The target is a cyclophilin-like domain-containing protein from Desulfovibrio.

Target sequence: MLLKLLRMSARLFLRAVFLVLLTSLPVQDAAAGPGDVQVRLLFAGQEARVVLKDTPAARGLCALLPLELTFEDYNATEKIAVLPKRLSIGESPTICDPEPGTLAYFIPWGNLAIFYRDFRLSRNLVPLGRVVSGLEALGSMQGDFLLRMERVQ

Starting nanobody, numbered sequentially along the chain: EVQLVESGGGLVQPGGSLRLSCAASGFTSSSYVMAWFRQAPGKEREFVAESNIYVPPKYGASVVGRFTMSRDDSKNTVYLQMNSLRAEDTAVYYCAAVRIDERSIDFDYWGQGTLVTVSS

Modelled complex:
Amino acid sequence: MLLKLLRMSARLFLRAVFLVLLTSLPVQDAAAGPGDVQVRLLFAGQEARVVLKDTPAARGLCALLPLELTFEDYNATEKIAVLPKRLSIGESPTICDPEPGTLAYFIPWGNLAIFYRDFRLSRNLVPLGRVVSGLEALGSMQGDFLLRMERVQ
Amino acid sequence: EVQLVESGGGLVQPGGSLRLSCAASGFTSSSYVMAWFRQAPGKEREFVAESNIYVPPKYGASVVGRFTMSRDDSKNTVYLQMNSLRAEDTAVYYCAAVRIDERSIDFDYWGQGTLVTVSS
């Protein structure tokens, strides 16, 4: 059964927001846990964080770090950069329904893709990880930009 | 002009084997995802197998372990080896193709089909 958010009146909403702020429960959108492989993305004096999946393709990316790549916008849905070396896919999934925050690898072009909007179910798209912080800053970059990727651990 | 022509269909007994061919023209098959689908009378079209040069072939659950897809890119041809055939494998078999760098899971080109009948 689909749950819809109920709209509240301005006065009631303001009081509800104030109460939530005082007794706030953590909202768990995307979280890094102990032992996760994290990657730091440094661009234009800003930082984003990615948690990598434990798959052959994601481990292959990790083995290439640190990297410095030029990212560009693609289709107003993702930031892309070609890797210097193709990833070995192994038993990694090769189909993906990307969401905002998905880090993936597109096999035919050999590029990373960081989605900041929804995209359709895609063939030859290998999920590598998720952006857990800094996605808005990354998605708002205009034009081509230099991005440094490095392992946090 | 892109064309896909299936051949090798026919009548076969249960437990038998049959090999289908799909000859492509108008494009280089290694630049495409090639696939087999089938449609039995009164049923929806069913995925059978898919091949692309970057990953191992994929199979539908109803045929895995019995069917093997292969490709000969020098002849622009893909094959479907069908073993241990059953009555439920009776269908028109279609070859399909889409550019390998196309992200959509849909296929753009379809052959005319070849009929496979499995009966005693």
């Amino acid at each position: 059964m689909l749950l819809k958010l109920l709209r509240m009146s301005a006065r009631l909403f303001l009081r509800a927001v104030f109460l939530v702020l005082l007794t706030s429960l953590p909202v768990q959108d995307a979280a890094a846990g102990p032992g996760d492989v994290q990657v730091r993305l440094l661009f234009a004096g800003q930082e984003a964080r990615v948690v990598l999946k434990d798959t052959p393709a994601a481990r292959g990316l990790c083995a290439l770090l640190p990297l410095e790549l030029t990212f560009e916008d693609y289709n107003a849905t993702e930031k892309i950069a070609v890797l210097p070396k193709r990833l070995s896919i192994g038993e990694s999934p090769t189909i993906c329904d990307p969401e905002p925050g998905t880090l993936a690898y597109f096999i035919p072009w050999g590029n990373l893709a960081i989605f900041y909007r929804d995209f359709r179910l895609s063939r030859n798209l290998v999920p590598l990880g998720r952006v857990v912080s800094g996605l808005e800053a990354l998605g708002s970059m205009q034009g081509d930009f230099l991005l440094r990727m490095e392992r946090v651990q | 002009e892109v064309q896909l022509v299936e051949s090798g269909g026919g009548l076969v007994q249960p437990g038998g084997s049959l090999r289908l061919s799909c000859a492509a023209s108008g494009f280089t098959s290694s630049s495409y995802v090639m696939a087999w689908f089938r449609q039995a009378p009164g049923k929806e079209r069913e995925f059978v197998a898919e091949s692309n040069i970057y990953v191992p072939p994929k199979y539908g659950a109803s045929v895995v372990g019995r069917f093997t897809m292969s490709r000969d890119d020098s002849k622009n041809t893909v094959y479907l080896q069908m073993n241990s055939l059953r009555a439920e494998d009776t269908a028109v078999y279609y070859c399909a193709a889409v550019r390998i760098d196309e992200r959509s899971i849909d296929f753009d080109y379809w052959g005319q089909g070849t009929l496979v009948t499995v009966s005693s």

All structures here are predictions, and every binding outcome is computed from them rather than measured.

## Variant 1: positions 33 and 55

Changing the binder's Val33 to Ile in CDR1 and Val55 to Asn in CDR2 is predicted to weaken binding. In the parent, the best design so far, Val33 rests against target Arg123 and Val55 against target Thr94. The variant cannot be placed reliably, so either the added bulk or the new polar group could be responsible.

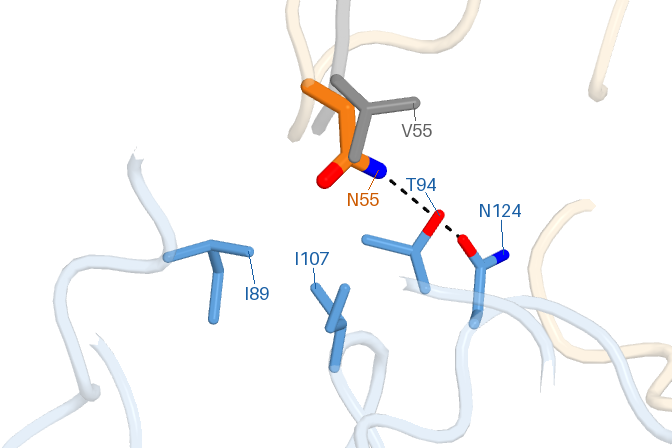
Val55 to Asn near target Ile89, Thr94 and Ile107, with the old side chain gray, the new one orange and target residues blue. Each close-up shows one of several predicted models, with close polar atoms joined by dashes; some don't hold up in repeat predictions, and the text doesn't count them.

## Variant 2: positions 58 and 104

Lys58 to Tyr in CDR2, with Ser104 to Gln in CDR3, is predicted to be harmless but brings no gain. The pose shifts, and Tyr58 finds no stable replacement for the lysine's hydrogen bond to target Thr94. Gln104 keeps the backbone hydrogen bond to target Arg123, as main-chain contacts can outlast a side-chain swap. The starting design remains the parent.

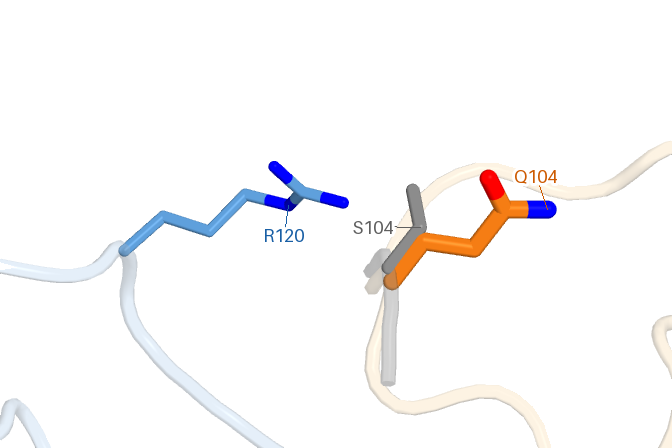
Ser104 to Gln near target Arg120, with the old binder laid onto the new pose.

## Variant 3: positions 103 and 104

Together, Arg103 to Tyr and Ser104 to Pro are expected to reduce affinity sharply. The parent's Arg103 forms a salt bridge with target Glu78, lies against Phe106, Phe119 and Ser122, and pairs its backbone with that of Arg123. No dependable complex emerges for the variant. Tyrosine lacks the positive charge, while proline restricts the backbone and has no amide hydrogen, so both are plausible causes.

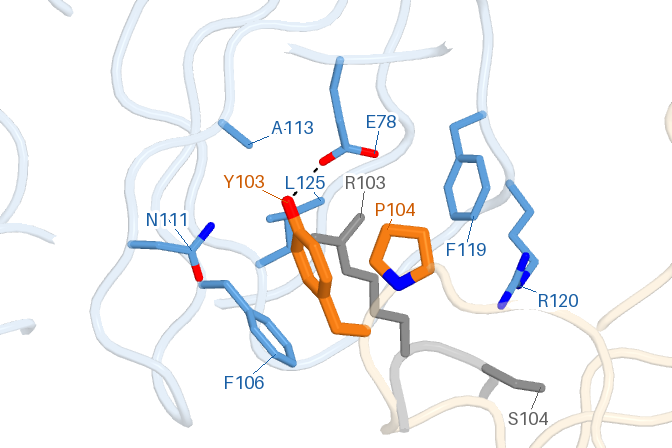
Arg103 to Tyr and Ser104 to Pro, with target Glu78, Phe106, Phe119 and Arg120.

## Variant 4: position 103

With Arg103 to Asp alone, the nanobody is predicted to bind worse. Aspartate keeps contact with target Phe106 and the backbone pairing with Arg123, and it forms a salt bridge with Arg120. However, it loses the target's Glu78, Phe119 and Ser122. The new charge pair apparently cannot make up for arginine's original partner and long packing surface.

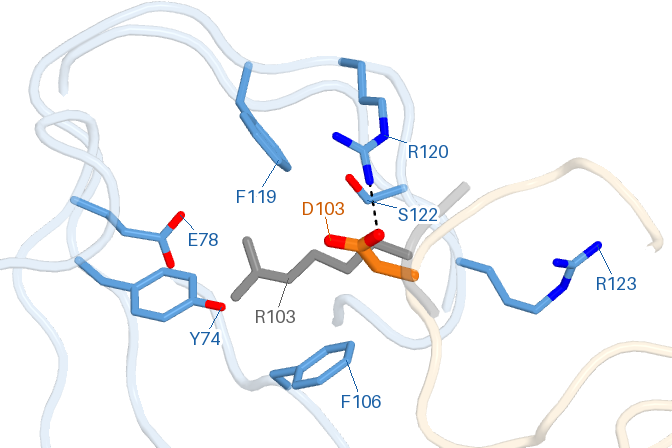
Arg103 to Asp among target Glu78, Phe106, Phe119, Arg120 and Arg123.

## Variant 5: positions 50, 52 and 103

Glu50 to Gln, Asn52 to His and Arg103 to His are jointly predicted to be very harmful. In the parent, CDR2 uses Glu50 for a salt bridge to target Arg123 and Asn52 for a hydrogen bond to Asn124. The changes disturb these positions along with the charge facing target Glu78. The resulting pose is too uncertain to apportion blame.

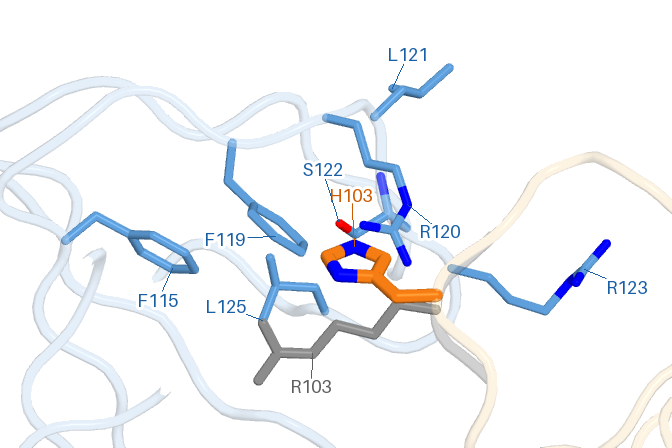
Arg103 to His near target Phe119, Arg120, Ser122 and Arg123, with the variant laid onto the parent's pose.

## Variant 6: position 103

Arg103 to Asn is predicted to weaken binding. Asparagine hydrogen-bonds to target Arg120 and Ser122, still touches Phe106 and keeps the backbone pairing with Arg123. The Glu78 salt bridge and Phe119 contact disappear, as does the backbone hydrogen bond from binder Ile100 to target Asn124. As with aspartate, a short polar side chain seems a poor exchange for a long cationic one.

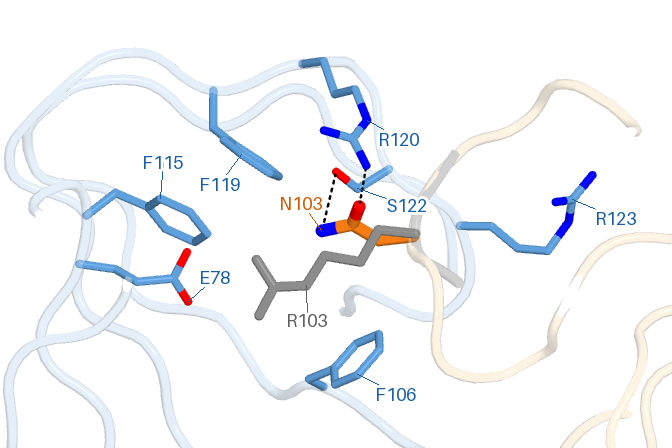
Arg103 to Asn among target Glu78, Phe106, Arg120, Ser122 and Arg123.

## Variant 7: position 50

A large drop in affinity is expected from Glu50 to Trp. The carboxylate that pairs with target Arg123 gives way to a bulky, neutral ring system, and the binder no longer has a trustworthy placement. Lost charge, crowding or both could account for this.

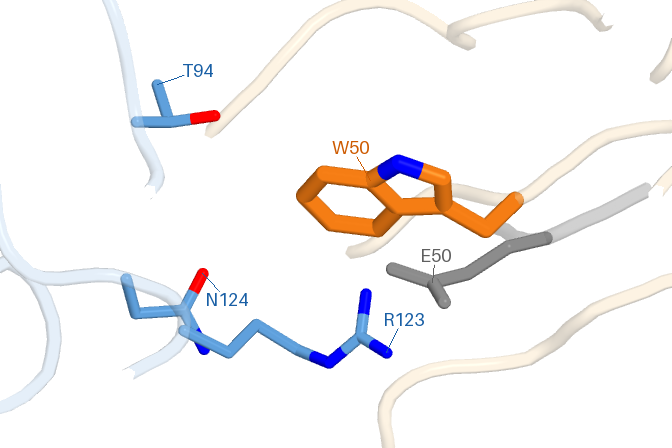
Glu50 to Trp near target Thr94, Arg123 and Asn124.

## Variant 8: position 101

Asp101 to Glu, in CDR3, is predicted to leave binding about the same. Both residues only graze target Phe106, Pro108 and Trp109. The extra methylene preserves the charge and adds little against this nonpolar patch, which may explain the tolerance. The change is not kept.

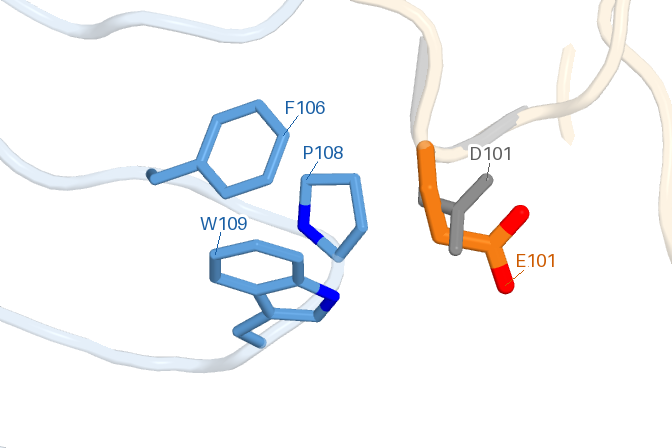
Asp101 to Glu beside target Phe106, Pro108 and Trp109.

## Variant 9: position 54

The variant carrying Tyr54 to Lys in CDR2 is predicted to bind far worse. The parent's tyrosine lies against target Ile107 and Pro108, nonpolar helical residues that suit a broad ring. With lysine, the modelled complex becomes unreliable. A flexible, charged chain probably covers this surface poorly.

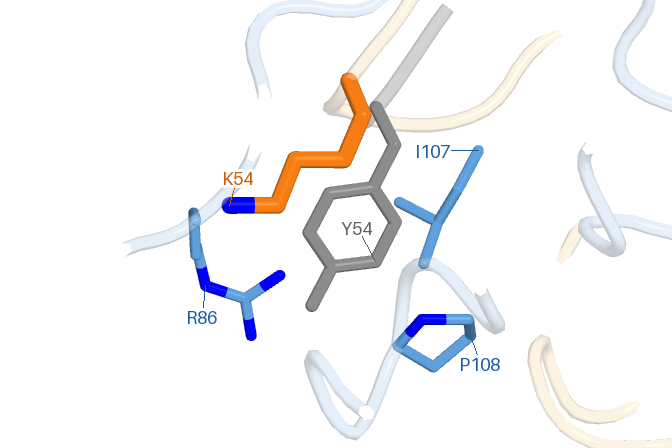
Tyr54 to Lys near target Arg86, Ile107 and Pro108, with the variant laid onto the parent's pose.

## Variant 10: positions 101 and 105

Combining Asp101 to Gly with Ile105 to Val is predicted to weaken binding greatly. The parent's Asp101 makes only light contact, whereas Ile105 sits against target Leu121 and forms a backbone hydrogen bond to Arg123. The variant has no well-defined pose. Glycine may loosen CDR3 and valine may reach less far, but their effects cannot be separated.

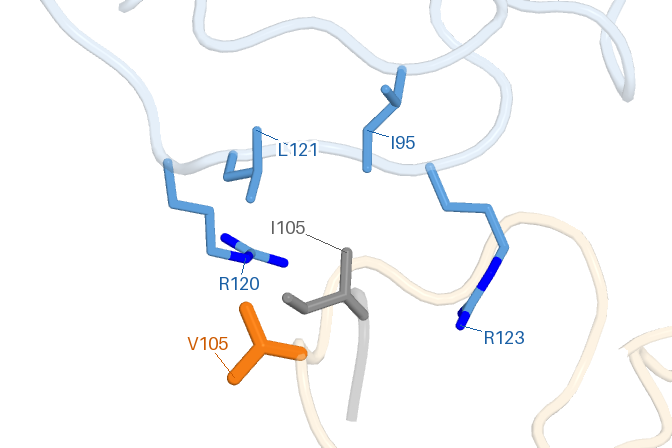
Ile105 to Val near target Ile95, Leu121 and Arg123, with the variant laid onto the parent's pose.

## Variant 11: positions 100 and 102

Ile100 to Gln and Glu102 to Asn, both in CDR3, are expected to enhance affinity. Gln100 retains the backbone hydrogen bond to target Asn124. Asn102 gives up a salt bridge with target Arg120 and only brushes Arg120 and Arg123. These contacts do not explain the gain, though they suggest that this salt bridge is dispensable. Both changes enter the new parent.

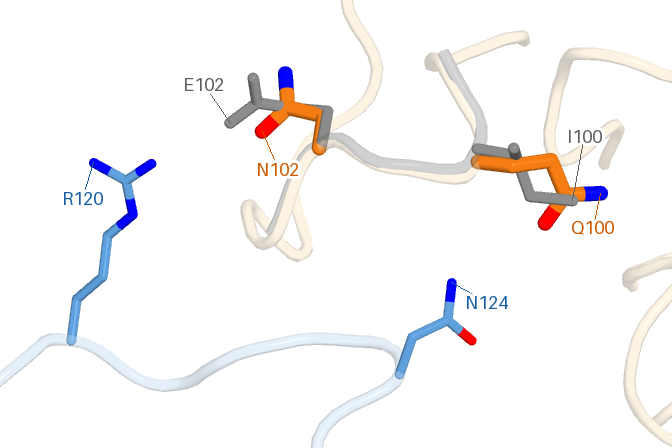
Ile100 to Gln and Glu102 to Asn, with target Arg120 and Asn124.

## Variant 12: position 55

Val55 to Leu is predicted to strengthen binding. In the current parent, valine just skims target Ile89 and Thr94. Leucine settles against both and also reaches Ile107. Its longer side chain, branching farther from the backbone, appears to fill this largely nonpolar patch better. Leu55 is carried forward.

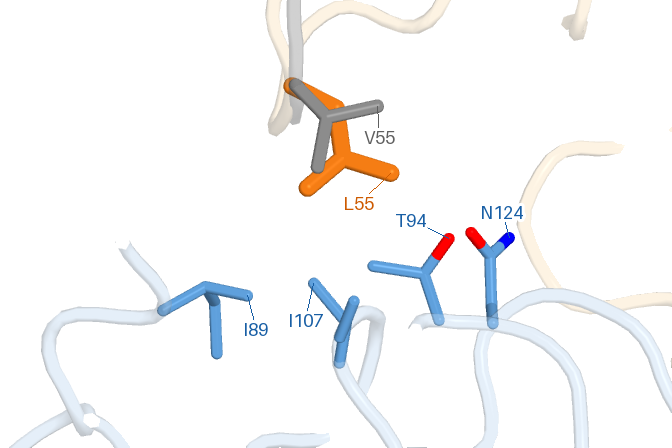
Val55 to Leu among target Ile89, Thr94 and Ile107.

## Variant 13: position 103

Made on its own, Arg103 to Tyr is predicted to be harmful. The ring preserves the packing against target Phe106, Phe119 and Ser122, and the backbone still pairs with Arg123. What goes missing is the salt bridge to target Glu78. This is the clearest sign that arginine's charge matters in addition to its bulk.

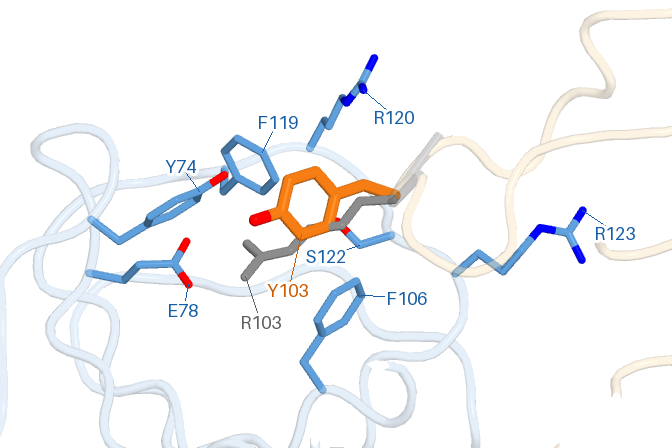
Arg103 to Tyr among target Glu78, Phe106, Phe119, Ser122 and Arg123.

## Variant 14: position 54

Tyr54 to Ile is expected to reduce affinity severely. Tyrosine's contacts with target Ile107 and Pro108 give way to an uncertain binding arrangement. Isoleucine is nonpolar yet fares badly, as lysine does, so hydrophobicity alone seems insufficient. The site may need the ring's shape, its reach or its hydroxyl.

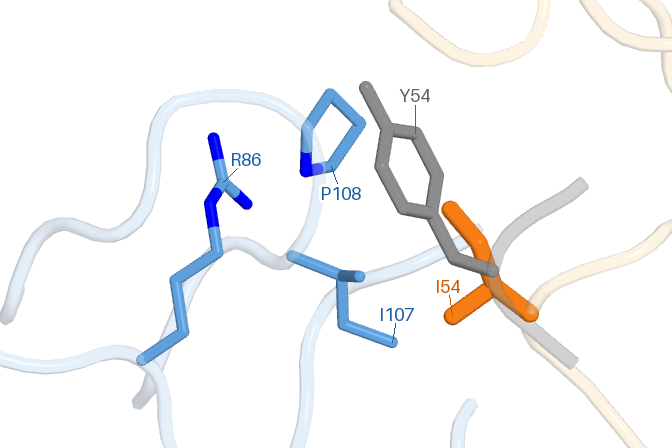
Tyr54 to Ile near target Arg86, Ile107 and Pro108.

## Variant 15: positions 55, 105 and 107

With Leu55 to Val, Ile105 to Phe and Phe107 to Tyr, the binder is predicted to bind worse. Val55 retains target Thr94 but loses Ile89 and Ile107. Phe105 spreads across target Ile95, Leu121, Ser122 and Arg123, but lacks the backbone hydrogen bond to Arg123. Binder Tyr107 hydrogen-bonds to that arginine where phenylalanine leaned against it. Undoing variant 12 probably contributes, while the CDR3 changes cannot be judged individually.

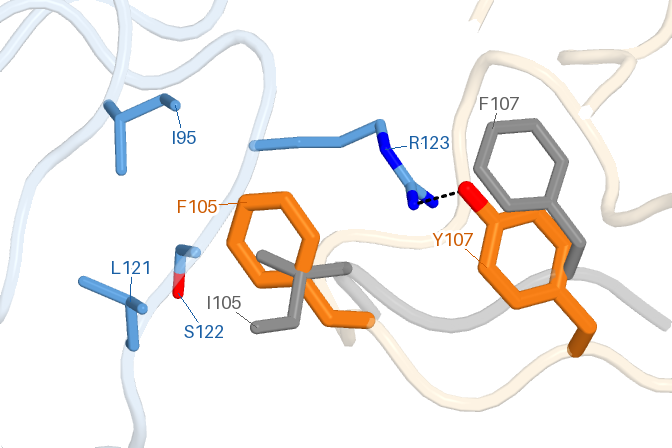
Ile105 to Phe and Phe107 to Tyr, with target Ile95, Leu121, Ser122 and Arg123.

## Variant 16: positions 55 and 107

Much weaker binding is predicted for Leu55 to Ile with Phe107 to Asp. The parent's Leu55 fits against target Ile89, Thr94 and Ile107, and its Phe107 against target Arg123. Although aspartate could in principle pair with that arginine, no convincing pose results. Isoleucine's different branching or the missing aromatic ring could be at fault.

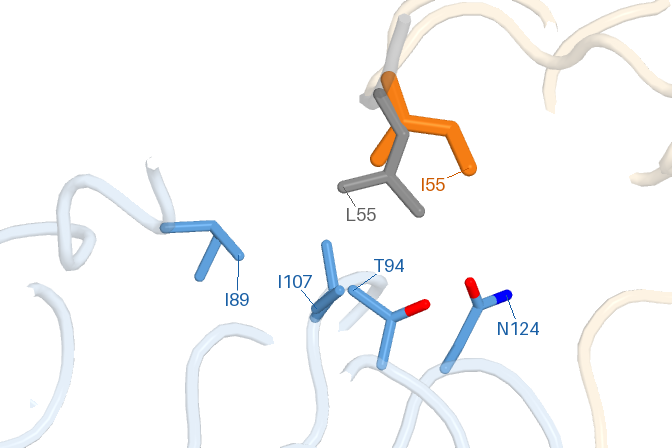
Leu55 to Ile near target Ile89, Thr94 and Ile107, with the variant laid onto the parent's pose.

## Variant 17: positions 103 and 106

Arg103 to Tyr, now paired with Asp106 to Tyr, is predicted to weaken binding markedly. Tyr103 keeps the packing and backbone pairing, with a hydrogen bond to target Glu78 in place of the salt bridge. Binder Asp106 only grazes target Arg123, and Tyr106 has no lasting target contact. The drop exceeds that of variant 13, which implicates the change at 106, although so faint a contact hardly explains it.

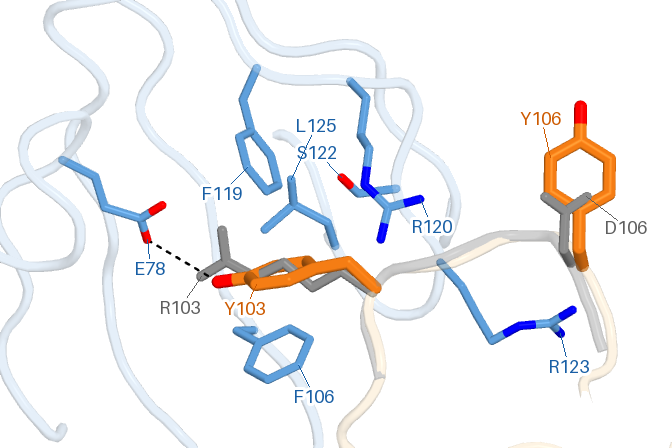
Arg103 to Tyr and Asp106 to Tyr, with target Glu78, Phe106, Phe119 and Arg123.

## Variant 18: positions 52, 105 and 107

The combination of Asn52 to Gln, Ile105 to Leu and Phe107 to Tyr is predicted to be helpful. Gln52 preserves the hydrogen bond to target Asn124. Leu105 keeps the Leu121 contact and the backbone hydrogen bond to Arg123, while adding packing against target Ile95 and Arg123. Binder Tyr107 touches Arg123 only lightly.

Elsewhere, binder Tyr54 leaves target Pro108 to lie against and hydrogen-bond with Arg86, and binder Gln100 now meets Pro108. The broader packing may underlie the gain, but no single change can be credited. All three are kept.

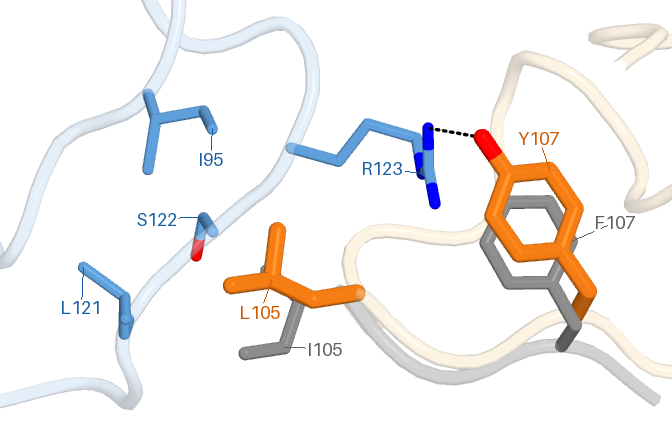
Ile105 to Leu and Phe107 to Tyr, with target Ile95, Leu121, Ser122 and Arg123.

## The resulting design and its target

Variant 18 is the best design overall, with a confidently modelled interface, and it is predicted to bind far better than the start. It carries Asn52 to Gln, Val55 to Leu, Ile100 to Gln, Glu102 to Asn, Ile105 to Leu and Phe107 to Tyr.

Final sequence: EVQLVESGGGLVQPGGSLRLSCAASGFTSSSYVMAWFRQAPGKEREFVAESQIYLPPKYGASVVGRFTMSRDDSKNTVYLQMNSLRAEDTAVYYCAAVRQDNRSLDYDYWGQGTLVTVSS

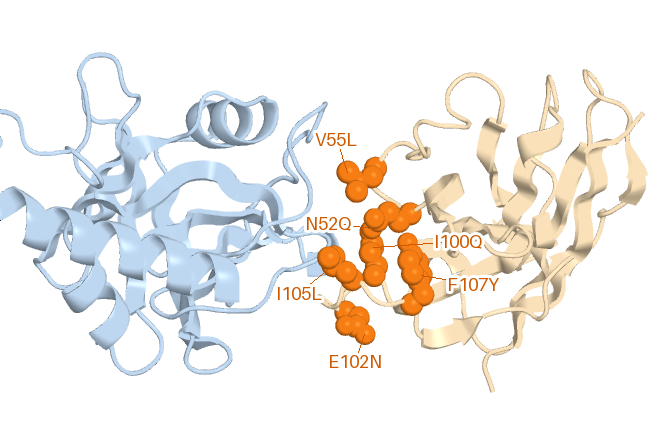
The whole final complex, with the target pale blue, the binder pale orange and side chains that differ from the start as orange spheres.

The predictions favor a binder that grips the target loop around Arg123. Binder positions 103 to 105 make backbone hydrogen bonds to that residue, while Glu50 supplies its acidic partner. Target Asn124 is met by the backbone at binder position 100 and an amide side chain at 52. At binder position 103, arginine is preferred to every alternative tried, probably because it combines a charge for target Glu78 with packing against Phe106 and Phe119.

Around these anchors, the models favor tyrosine at binder position 54, beside target Arg86 and Ile107, and leucine at 55, against target Ile89, Thr94 and Ile107. Leucine at 105, covering target Ile95 and Leu121, also belongs to the best combination. There appears to be more freedom at binder positions 58 and 102, and 101 accepts either acidic residue.

The predictions argue against replacing Arg103, putting tryptophan at 50, removing the ring at 54 or returning to valine at 55. Glycine at 101, proline at 104, tyrosine at 106 and aspartate at 107 also call for caution, though each appears only alongside other changes.